# Swapping CDR residues on an antibody against ParB

The target is the chromosome partitioning protein ParB from Hyphomicrobiales, possibly one domain of it. Every structure and every change in binding described here was computed, and none was confirmed by measurement.

Target, ParB: MARQAKAGTRPASTAAASAPAATEEPVETGRFAVLSPLRFDGRRYRPDDPEADEVTMPRDQASALQAIGVVGEEIVGD

Starting antibody, VH and VL, each numbered sequentially from 1: VH: QVQLQQSGPELEKPGASVKISCKASGYTIADYPMNWVKQSHGKSLEWIGLILKKFEVESYNQKFRGKATLTVDKSSSTAYMDLLSLTSEDSAVYFCARDDRSFRSMEYWGSGTPVTVSS VL: DIELTQSPAIMSASPGEKVTMTCSASSSVKYMHWYQQKSGTSPKRWIYDTSKLASGVPGRFSGSGSGNSYSLTISSVEAEDDATYYCQQVNILLFTFGSGTKVEIK

Backbone model:
Amino acid sequence: MARQAKAGTRPASTAAASAPAATEEPVETGRFAVLSPLRFDGRRYRPDDPEADEVTMPRDQASALQAIGVVGEEIVGD
Amino acid sequence: QVQLQQSGPELEKPGASVKISCKASGYTIADYPMNWVKQSHGKSLEWIGLILKKFEVESYNQKFRGKATLTVDKSSSTAYMDLLSLTSEDSAVYFCARDDRSFRSMEYWGSGTPVTVSS
Amino acid sequence: DIELTQSPAIMSASPGEKVTMTCSASSSVKYMHWYQQKSGTSPKRWIYDTSKLASGVPGRFSGSGSGNSYSLTISSVEAEDDATYYCQQVNILLFTFGSGTKVEIK
């Protein structure tokens, strides 16, 4: 099944926010801009590489990396 | 019980290099930034840089680029700092310090490694 | 590059006095952290995230502030508080320390 099913507009199909699980944040992942080179889950990311300037990772890990400026704001759009 | 155990005092000549170690216990060394901090006699603390092995992130104070190199050996749970081309200005106590979980402050500190550079 | 300016550089206090020291940042920061260092020892984390006391820190210590101006207060100093206190912040892979405030207890 193609994860990119929606043309242009995110189809909000499996809306994560509406899932029955009220306590979501510790186990949920997000997509974040890469601000400094890093390696995560076997792949290298760099801010100046258009094919590797975004990383998907657990939000609690991203929050710590944001504190030191390795990743930036979460990118909206699923 | 997190502990950071640093190598002993060093006495070196100008132009030499030195490698200082910081052995971590009580946690997985790769999971937290390890910072290095310089304190010259009677002076403030100077941040040298950090290494976060899990993400292969390194960051250096511009003043110390080319002077200091940071590494981590996961198998021995030891962080290292190499200081190159020593001068008398490198005489100081050097600390390793591990960040807290949020990566904002230095929660645990080693005991310090004195380095003396004399002619 | 954010500079942290601590004031005063040195102060004296008698046991029981209230003391306050400040840390001014050249640009706005979100959090300030403080370390206590006694002569011949390693720094110890003292206050983190502006106002949270590190484990084992006596309740007479408090931290406050926002933006460019932060302070550490000791409500009633004791002899064991004789030390130098450093502030610290982190911004975009760069940690910065203040110059320190040395507290001498008479």
């Amino acid at each position: 099944m193609a994860r990119q099913a929606k043309a242009g507009t995110r189809p909000a199909s499996t809306a994560a926010a509406s899932a029955p699980a009220a306590t979501e944040e510790p186990v949920e992942t997000g997509r974040f801009a890469v601000l400094s080179p890093l390696r995560f889950d076997g792949r290298r990311y760099r801010p100046d590489d258009p094919e590797a300037d975004e990383v998907t990772m657990p939000r609690d890990q991203a929050s710590a990396l944001q504190a030191i400026g390795v990743v930036g704001e979460e990118i909206v759009g699923d | 019980q997190v502990q950071l155990q640093q190598s002993g005092p060093e006495l070196e000549k100008p132009g030499a290099s030195v490698k200082i170690s910081c052995k971590a216990s009580g946690y997985t060394i790769a999971d937290y930034p390890m910072n290095w901090v310089k304190q010259s006699h009677g002076k403030s603390l100077e941040w040298i840089g950090l290494i976060l092995k899990k993400f292969e992130v390194e960051s250096y104070n511009q003043k110390f680029r080319g002077k200091a190199t940071l590494t981590v050996d996961k198998s021995s749970s030891t962080a290292y700092m190499d200081l190159l081309s020593l001068t008398s200005e490198d005489s100081a106590v050097y600390f390793c310090a591990r960040d807290d979980r949020s990566f904002r402050s230095m929660e645990y500190w080693g005991s310090g490694t004195p380095v003396t550079v004399s002619s | 590059d954010i500079e942290l300016t601590q004031s005063p550089a040195i102060m004296s206090a008698s046991p029981g006095e209230k003391v306050t020291m400040t840390c001014s940042a050249s640009s706005s920061v979100k959090y300030m952290h403080w370390y206590q260092q006694k002569s011949g020892t390693s720094p110890k984390r003292w206050i983190y995230d502006t106002s949270k006391l590190a484990s084992g820190v006596p309740g007479r210590f408090s931290g406050s502030g926002s933006g460019n101006s932060y302070s550490l207060t000791i409500s009633s100093v004791e002899a064991e508080d004789d030390a130098t206190y450093y502030c610290q912040q982190v911004n975009i892979l760069l940690f910065t320390f203040g110059s320190g405030t040395k507290v001498e207890i008479k």

## Trial 1: H:K54T, H:R104K and L:L93P

The binder with H:K54T, H:R104K and L:L93P should bind the target far less avidly than the starting design, which remained the template. In that template, L:L93 in CDR-L3 made a backbone-backbone hydrogen bond with the target's I68 and rested its side chain against I68 and V70. P93 kept none of this, and the whole pose shifted. Proline's rigid ring probably suits this spot poorly. K104 still lay against the target's A67, while T54 kept only a light touch on R39.

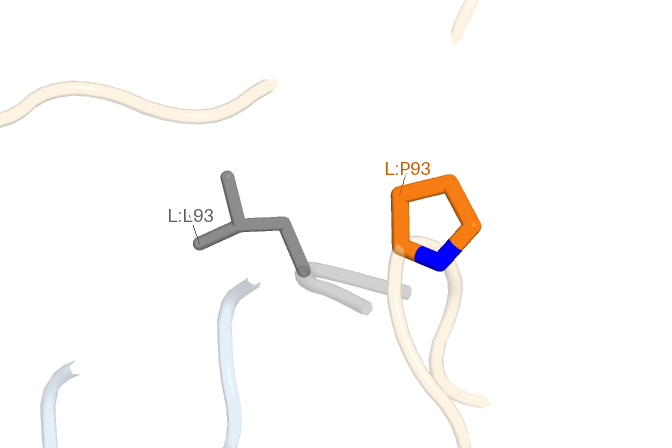
Close-up of L:L93P with the old binder laid onto the new pose, old side chain gray and new one orange; target residues would be blue, but none is close enough to be drawn. Only one of the repeated predictions is pictured each time, with dashes for its possible hydrogen bonds; the description keeps to bonds found in a majority of the models.

## Trial 2: H:F55I, H:R101G and L:L93G

Here the trio H:F55I, H:R101G and L:L93G is predicted to lower binding sharply, so the template was kept. H:F55, in CDR-H2, had nestled against the target's L38, F40 and L65, with a backbone-backbone hydrogen bond to R39. The model could not place this variant reliably, so its new contacts cannot be read. Isoleucine is smaller than phenylalanine and has no aromatic ring, which may have cost some of that nonpolar contact, but the three swaps cannot be separated.

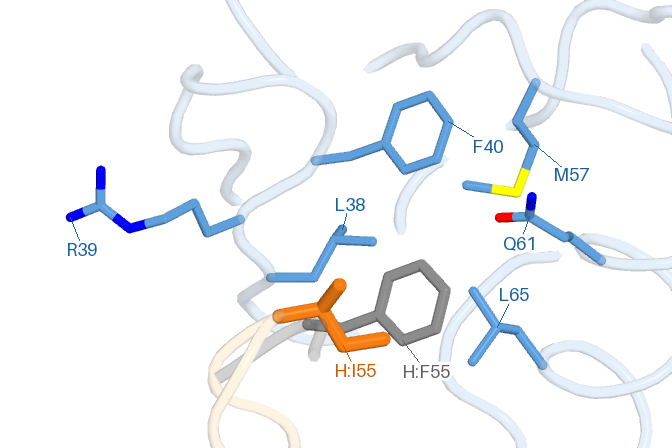
Close-up of H:F55I near the target's L38, R39, F40, M57, Q61 and L65.

## Trial 3: H:K54H, H:F103W and H:R104I

Once H:K54H, H:F103W and H:R104I were introduced, the binder became a weaker one by prediction, and the template stayed. H:F103, in CDR-H3, had sat against the target's A64 and I68; W103 held no lasting contact there. Tryptophan is larger, and may simply not fit the space phenylalanine filled. I104 kept the contact with A67 and added one with I68, yet that did not make up the difference. H54 brushed R39 and Q61 much as lysine had.

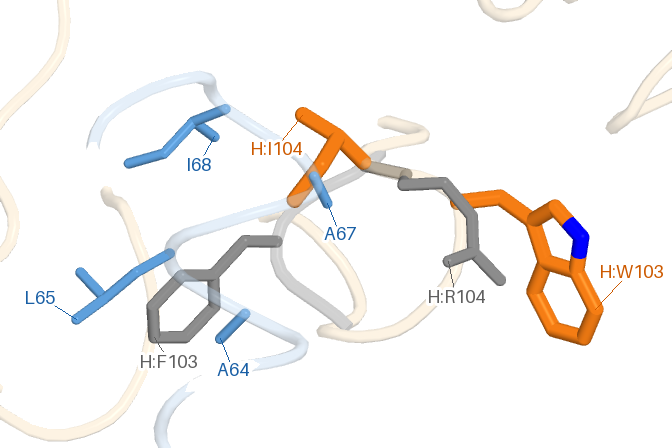
Close-up of H:R104I and H:F103W near the target's A64, L65, A67 and I68.

## Trial 4: H:K54Y and H:F103W

The binder with H:K54Y and H:F103W should bind far less avidly than the template, which was left unchanged. H:K54, in CDR-H2, had only grazed the target's R39 and Q61, whereas H:F103 had firmer contact with A64 and I68. The variant's predicted placement was too uncertain to show what replaced them. The larger tryptophan may again be a poor fit, though K54Y could share the blame.

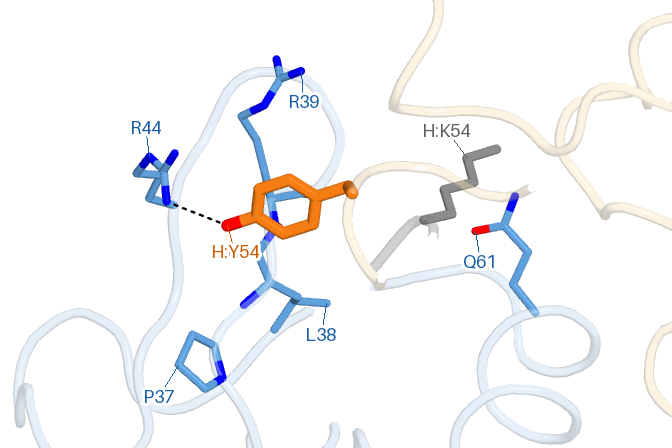
Close-up of H:K54Y near the target's P37, L38, R39, R44 and Q61.

## Trial 5: H:F55E and H:E56Y

Here H:F55E and H:E56Y are expected to lower binding by a large margin, and the template was not replaced. H:E56 had formed salt bridges with the target's R39 and R44. Y56 lay against F40 and Q61 instead, and E55 against A64 and L65. The pose moved, and H:F103 and H:R104 lost their contacts with the target's helix. A likely reason is charge: the pair of swaps took a negative side chain away from two arginines and put one among nonpolar residues.

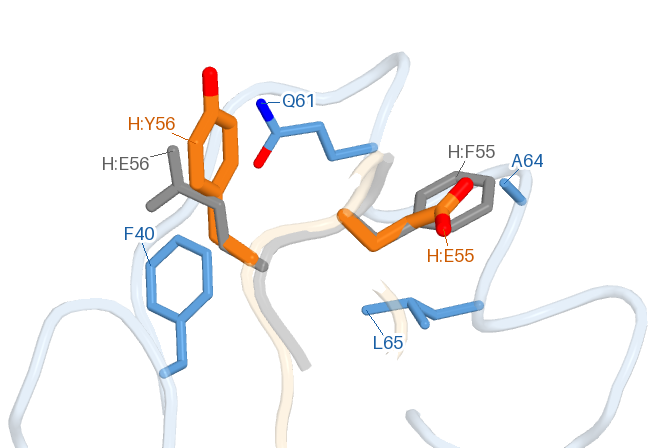
Close-up of H:F55E and H:E56Y, with the old binder laid onto the new pose, near the target's F40, Q61, A64 and L65.

## Trial 6: H:L52T, H:K54L and L:L93F

With H:L52T, H:K54L and L:L93F in place, the binder becomes a much weaker one, according to the model. The template carried on as before. H:L52 and H:K54, both in CDR-H2, had made only slight contacts, the first with the target's L65 and I68, the second with R39 and Q61. L:L93 had the most to lose, with its backbone hydrogen bond to I68. Phenylalanine's extra bulk may crowd that spot, but the variant had no trustworthy pose in which to check.

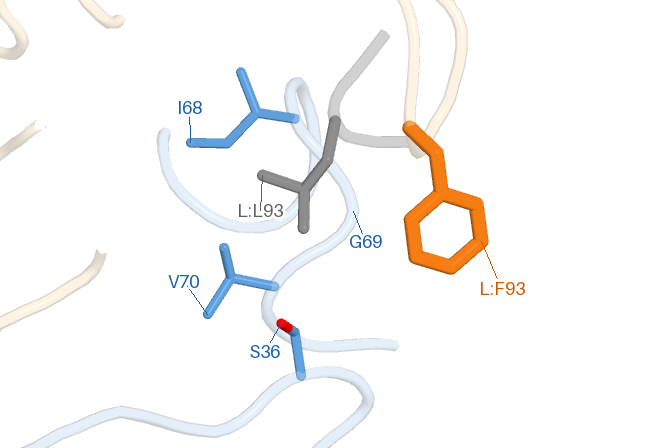
Close-up of L:L93F, with the variant laid onto the earlier design's pose, near the target's S36, I68, G69 and V70.

## Trial 7: H:F55G, H:F103R and L:L93Y

The binder with H:F55G, H:F103R and L:L93Y should bind far less avidly than the template, which held its place. All three positions had been in firm contact: H:F55 with the target's L38, F40 and L65, H:F103 with A64 and I68, and L:L93 with I68 and V70. Glycine has no side chain to cover a nonpolar patch, and arginine brings charge to another, so a loss is unsurprising. The model's placement was too unsure to divide it among the swaps.

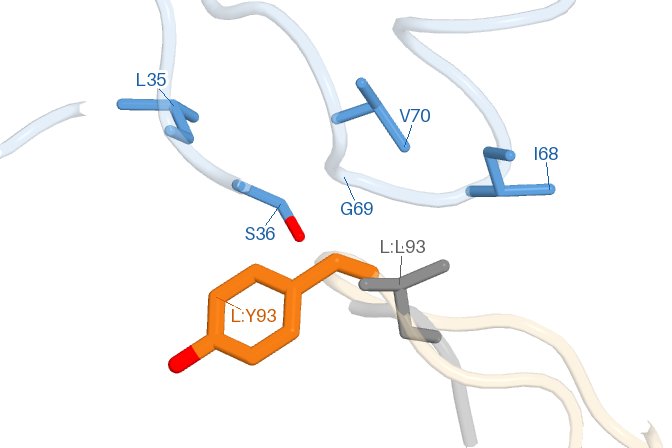
Close-up of L:L93Y near the target's L35, S36, I68, G69 and V70.

## Trial 8: H:F55H and L:I92K

Here H:F55H and L:I92K are predicted to lower binding greatly, so neither was carried forward. Histidine keeps an aromatic ring at H:55, but a smaller and more polar one than phenylalanine's, facing the target's nonpolar L38, F40 and L65. That polarity may be the problem. L:I92, in CDR-L3, had only skimmed I68 and G69, and lysine put a charge there. No reliable pose emerged to show which swap mattered more.

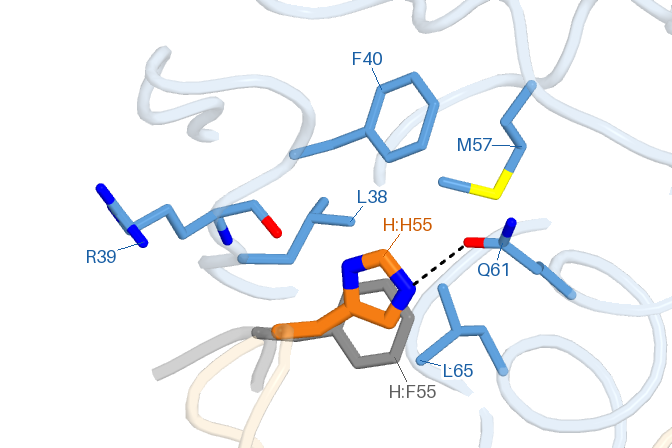
Close-up of H:F55H near the target's L38, R39, F40, M57, Q61 and L65.

## Trial 9: H:E56N and H:V57L

Once H:E56N and H:V57L are introduced, the binder becomes a far weaker one by prediction, and the template stood. Asparagine is close to glutamate in size but carries no charge, so it cannot form the salt bridges that H:E56 had made with the target's R39 and R44. That is the likeliest reason. H:V57, also in CDR-H2, had rested on L38 and V70, and the larger leucine may have contributed. The new contacts could not be modelled dependably.

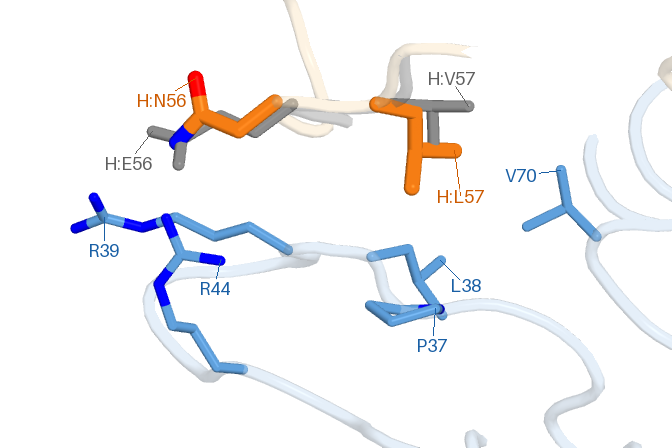
Close-up of H:V57L and H:E56N, with the variant laid onto the earlier design's pose, near the target's P37, L38, R39, R44 and V70.

## Trial 10: H:L52V, L:I92N and L:L93G

The binder with H:L52V, L:I92N and L:L93G should bind far less avidly than the template, which again went forward unaltered. H:L52 and L:I92 had each made passing contact with the target's I68, while L:L93 had bonded to it through the backbone. Asparagine's polar side chain may be unwelcome beside I68, but without a believable pose the loss cannot be pinned on any one of the three.

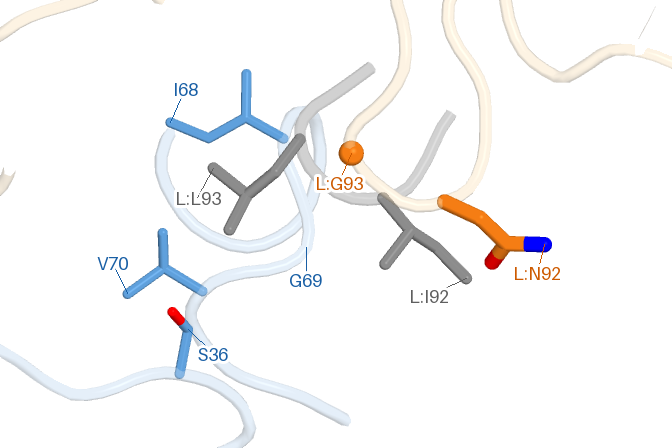
Close-up of L:L93G and L:I92N, with the variant laid onto the earlier design's pose, near the target's S36, I68, G69 and V70.

## Trial 11: H:F55Y, H:D99T and L:I92L

Here H:F55Y, H:D99T and L:I92L are predicted to raise binding, and the binder carrying all three became the new template. Y55 kept everything F55 had: the contacts with the target's L38, F40 and L65, and the backbone-backbone hydrogen bond with R39. It also gained a hydrogen bond to Q61, which tyrosine's hydroxyl makes possible and which probably helped. H:99, in CDR-H3, had no lasting contact before or after, and L92 touched I68 and G69 as lightly as isoleucine had.

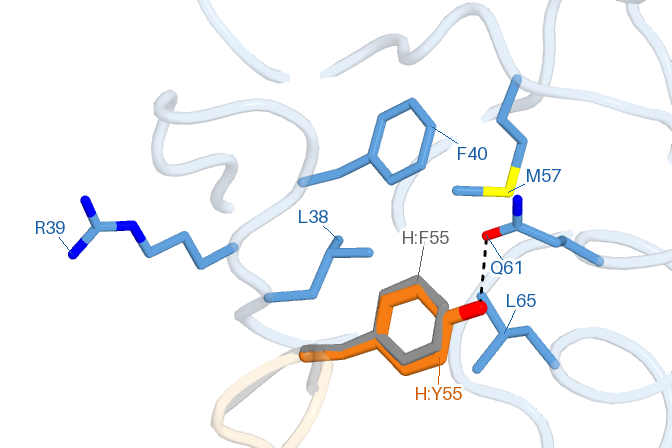
Close-up of H:F55Y near the target's L38, R39, F40, M57, Q61 and L65.

## Trial 12: H:Y55F and H:R101F

Once H:Y55F and H:R101F are introduced, the binder becomes a weaker one by prediction, so the template kept its tyrosine. F55 retained the nonpolar contacts and the backbone bond with the target's R39, but lost the hydrogen bond to Q61. F101, in CDR-H3, grazed A64 just as arginine had. The missing hydroxyl is the clearest difference in the contacts, though R101F was not tested apart from it.

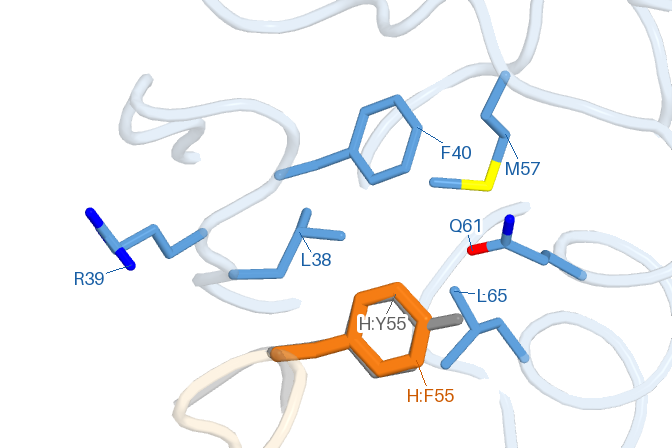
Close-up of H:Y55F near the target's L38, R39, F40, M57, Q61 and L65.

## Trial 13: H:K54Q, H:F103R and L:L92I

The binder with H:K54Q, H:F103R and L:L92I should bind far less avidly than the template, which was retained. R103 still reached the target's A64 and I68, but a charged side chain is probably a poor partner for those nonpolar residues. I92 settled against G69. Elsewhere, H:R104 lost its contact with A67, and L:V90 lost its contact with I68.

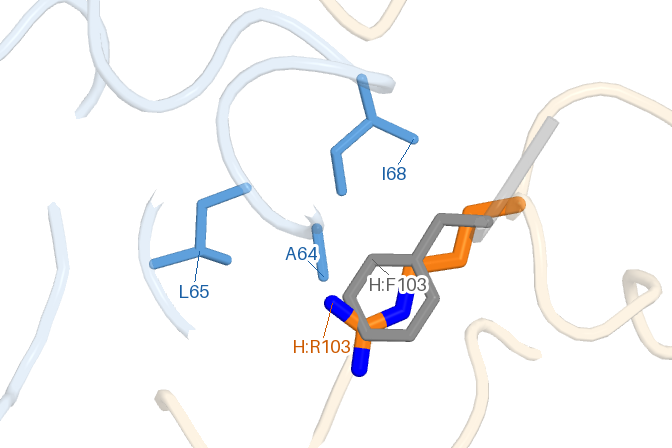
Close-up of H:F103R near the target's A64, L65 and I68.

## Trial 14: L:L92V and L:L93G

Here L:L92V and L:L93G are predicted to raise binding, and both entered the template. V92 sat more firmly against the target's G69. G93 gave up leucine's contacts with I68 and V70, and its backbone hydrogen bond moved from I68 to A67. H:L50, in CDR-H2, gained contact with I68, while H:R104 and L:V90 lost contacts. With gains and losses side by side, the contacts do not fully explain the improvement.

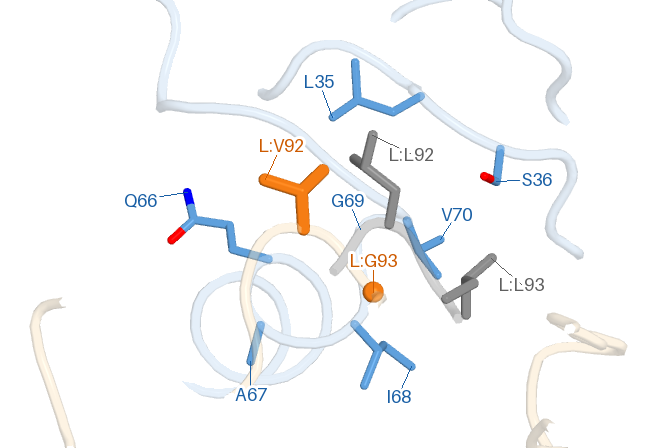
Close-up of L:L93G and L:L92V near the target's L35, S36, Q66, A67, I68, G69 and V70.

## Trial 15: H:Y55L and H:R104D

With H:Y55L and H:R104D, the binder becomes a much weaker one in the model's estimate, and the template was unchanged. Leucine is nonpolar but has neither an aromatic ring nor a hydroxyl, so it cannot replace tyrosine's side-chain hydrogen bond to the target's Q61. R104D also reversed a charge next to A67, where arginine had made only slight contact. The variant's pose was too doubtful to separate the two effects.

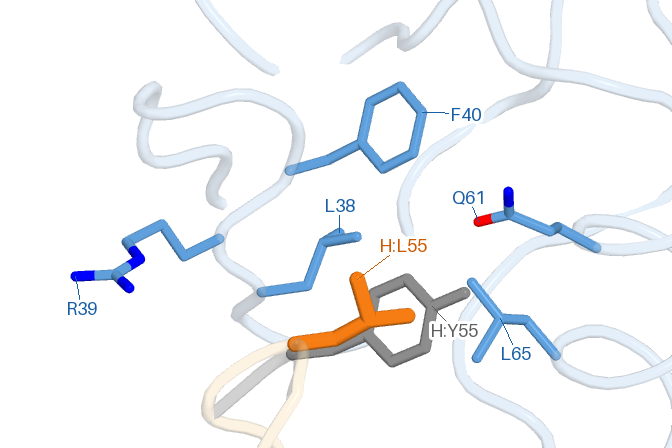
Close-up of H:Y55L near the target's L38, R39, F40, Q61 and L65.

## The best design

The best design was the template from trial 14. It differs from the start by H:F55Y, H:D99T, L:I92V and L:L93G, and is predicted to bind far more tightly.

Best design, VH and VL: VH: QVQLQQSGPELEKPGASVKISCKASGYTIADYPMNWVKQSHGKSLEWIGLILKKYEVESYNQKFRGKATLTVDKSSSTAYMDLLSLTSEDSAVYFCARTDRSFRSMEYWGSGTPVTVSS VL: DIELTQSPAIMSASPGEKVTMTCSASSSVKYMHWYQQKSGTSPKRWIYDTSKLASGVPGRFSGSGSGNSYSLTISSVEAEDDATYYCQQVNVGLFTFGSGTKVEIK

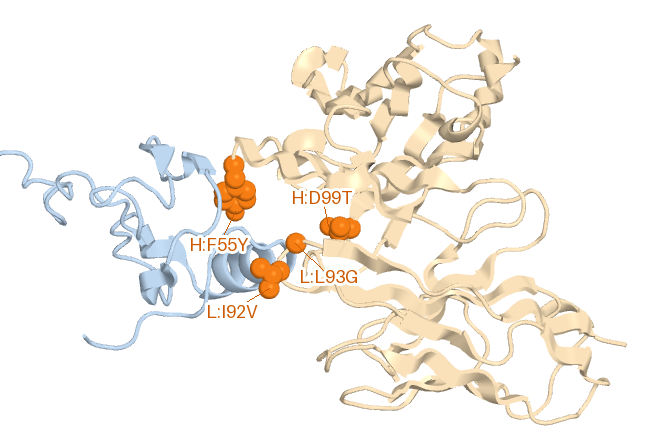
The whole final complex, target pale blue and binder pale orange, with the side chains that differ from the start shown as orange spheres.

## What this target wants from a binder

The predictions favor a large aromatic side chain at H:55, facing the target's L38, F40 and L65. Tyrosine looks best, since it can also bond to Q61. Isoleucine, leucine, glycine, glutamate and histidine all appeared in much weaker binders, though always beside other swaps.

At H:56, they favor a negative charge to pair with the target's R39; both uncharged replacements came with large losses. Next to it, V57 covers L38 and V70 and is best left alone.

H:103 favors phenylalanine against the target's A64, L65 and I68. Tryptophan and arginine each featured in two weaker binders, so extra bulk or charge is a risk.

In CDR-L3, position 92 favors a small nonpolar side chain such as valine, against G69; lysine and asparagine came with large losses. Position 93 depends on its surroundings. Glycine was part of two failed combinations, then of a successful one alongside V92. Proline, phenylalanine and tyrosine never appeared in an improved binder.

No swap at H:54 accompanied a gain, so lysine is the cautious choice. The benefit of H:D99T remains unproven, because it arrived with two other swaps and made no lasting contact.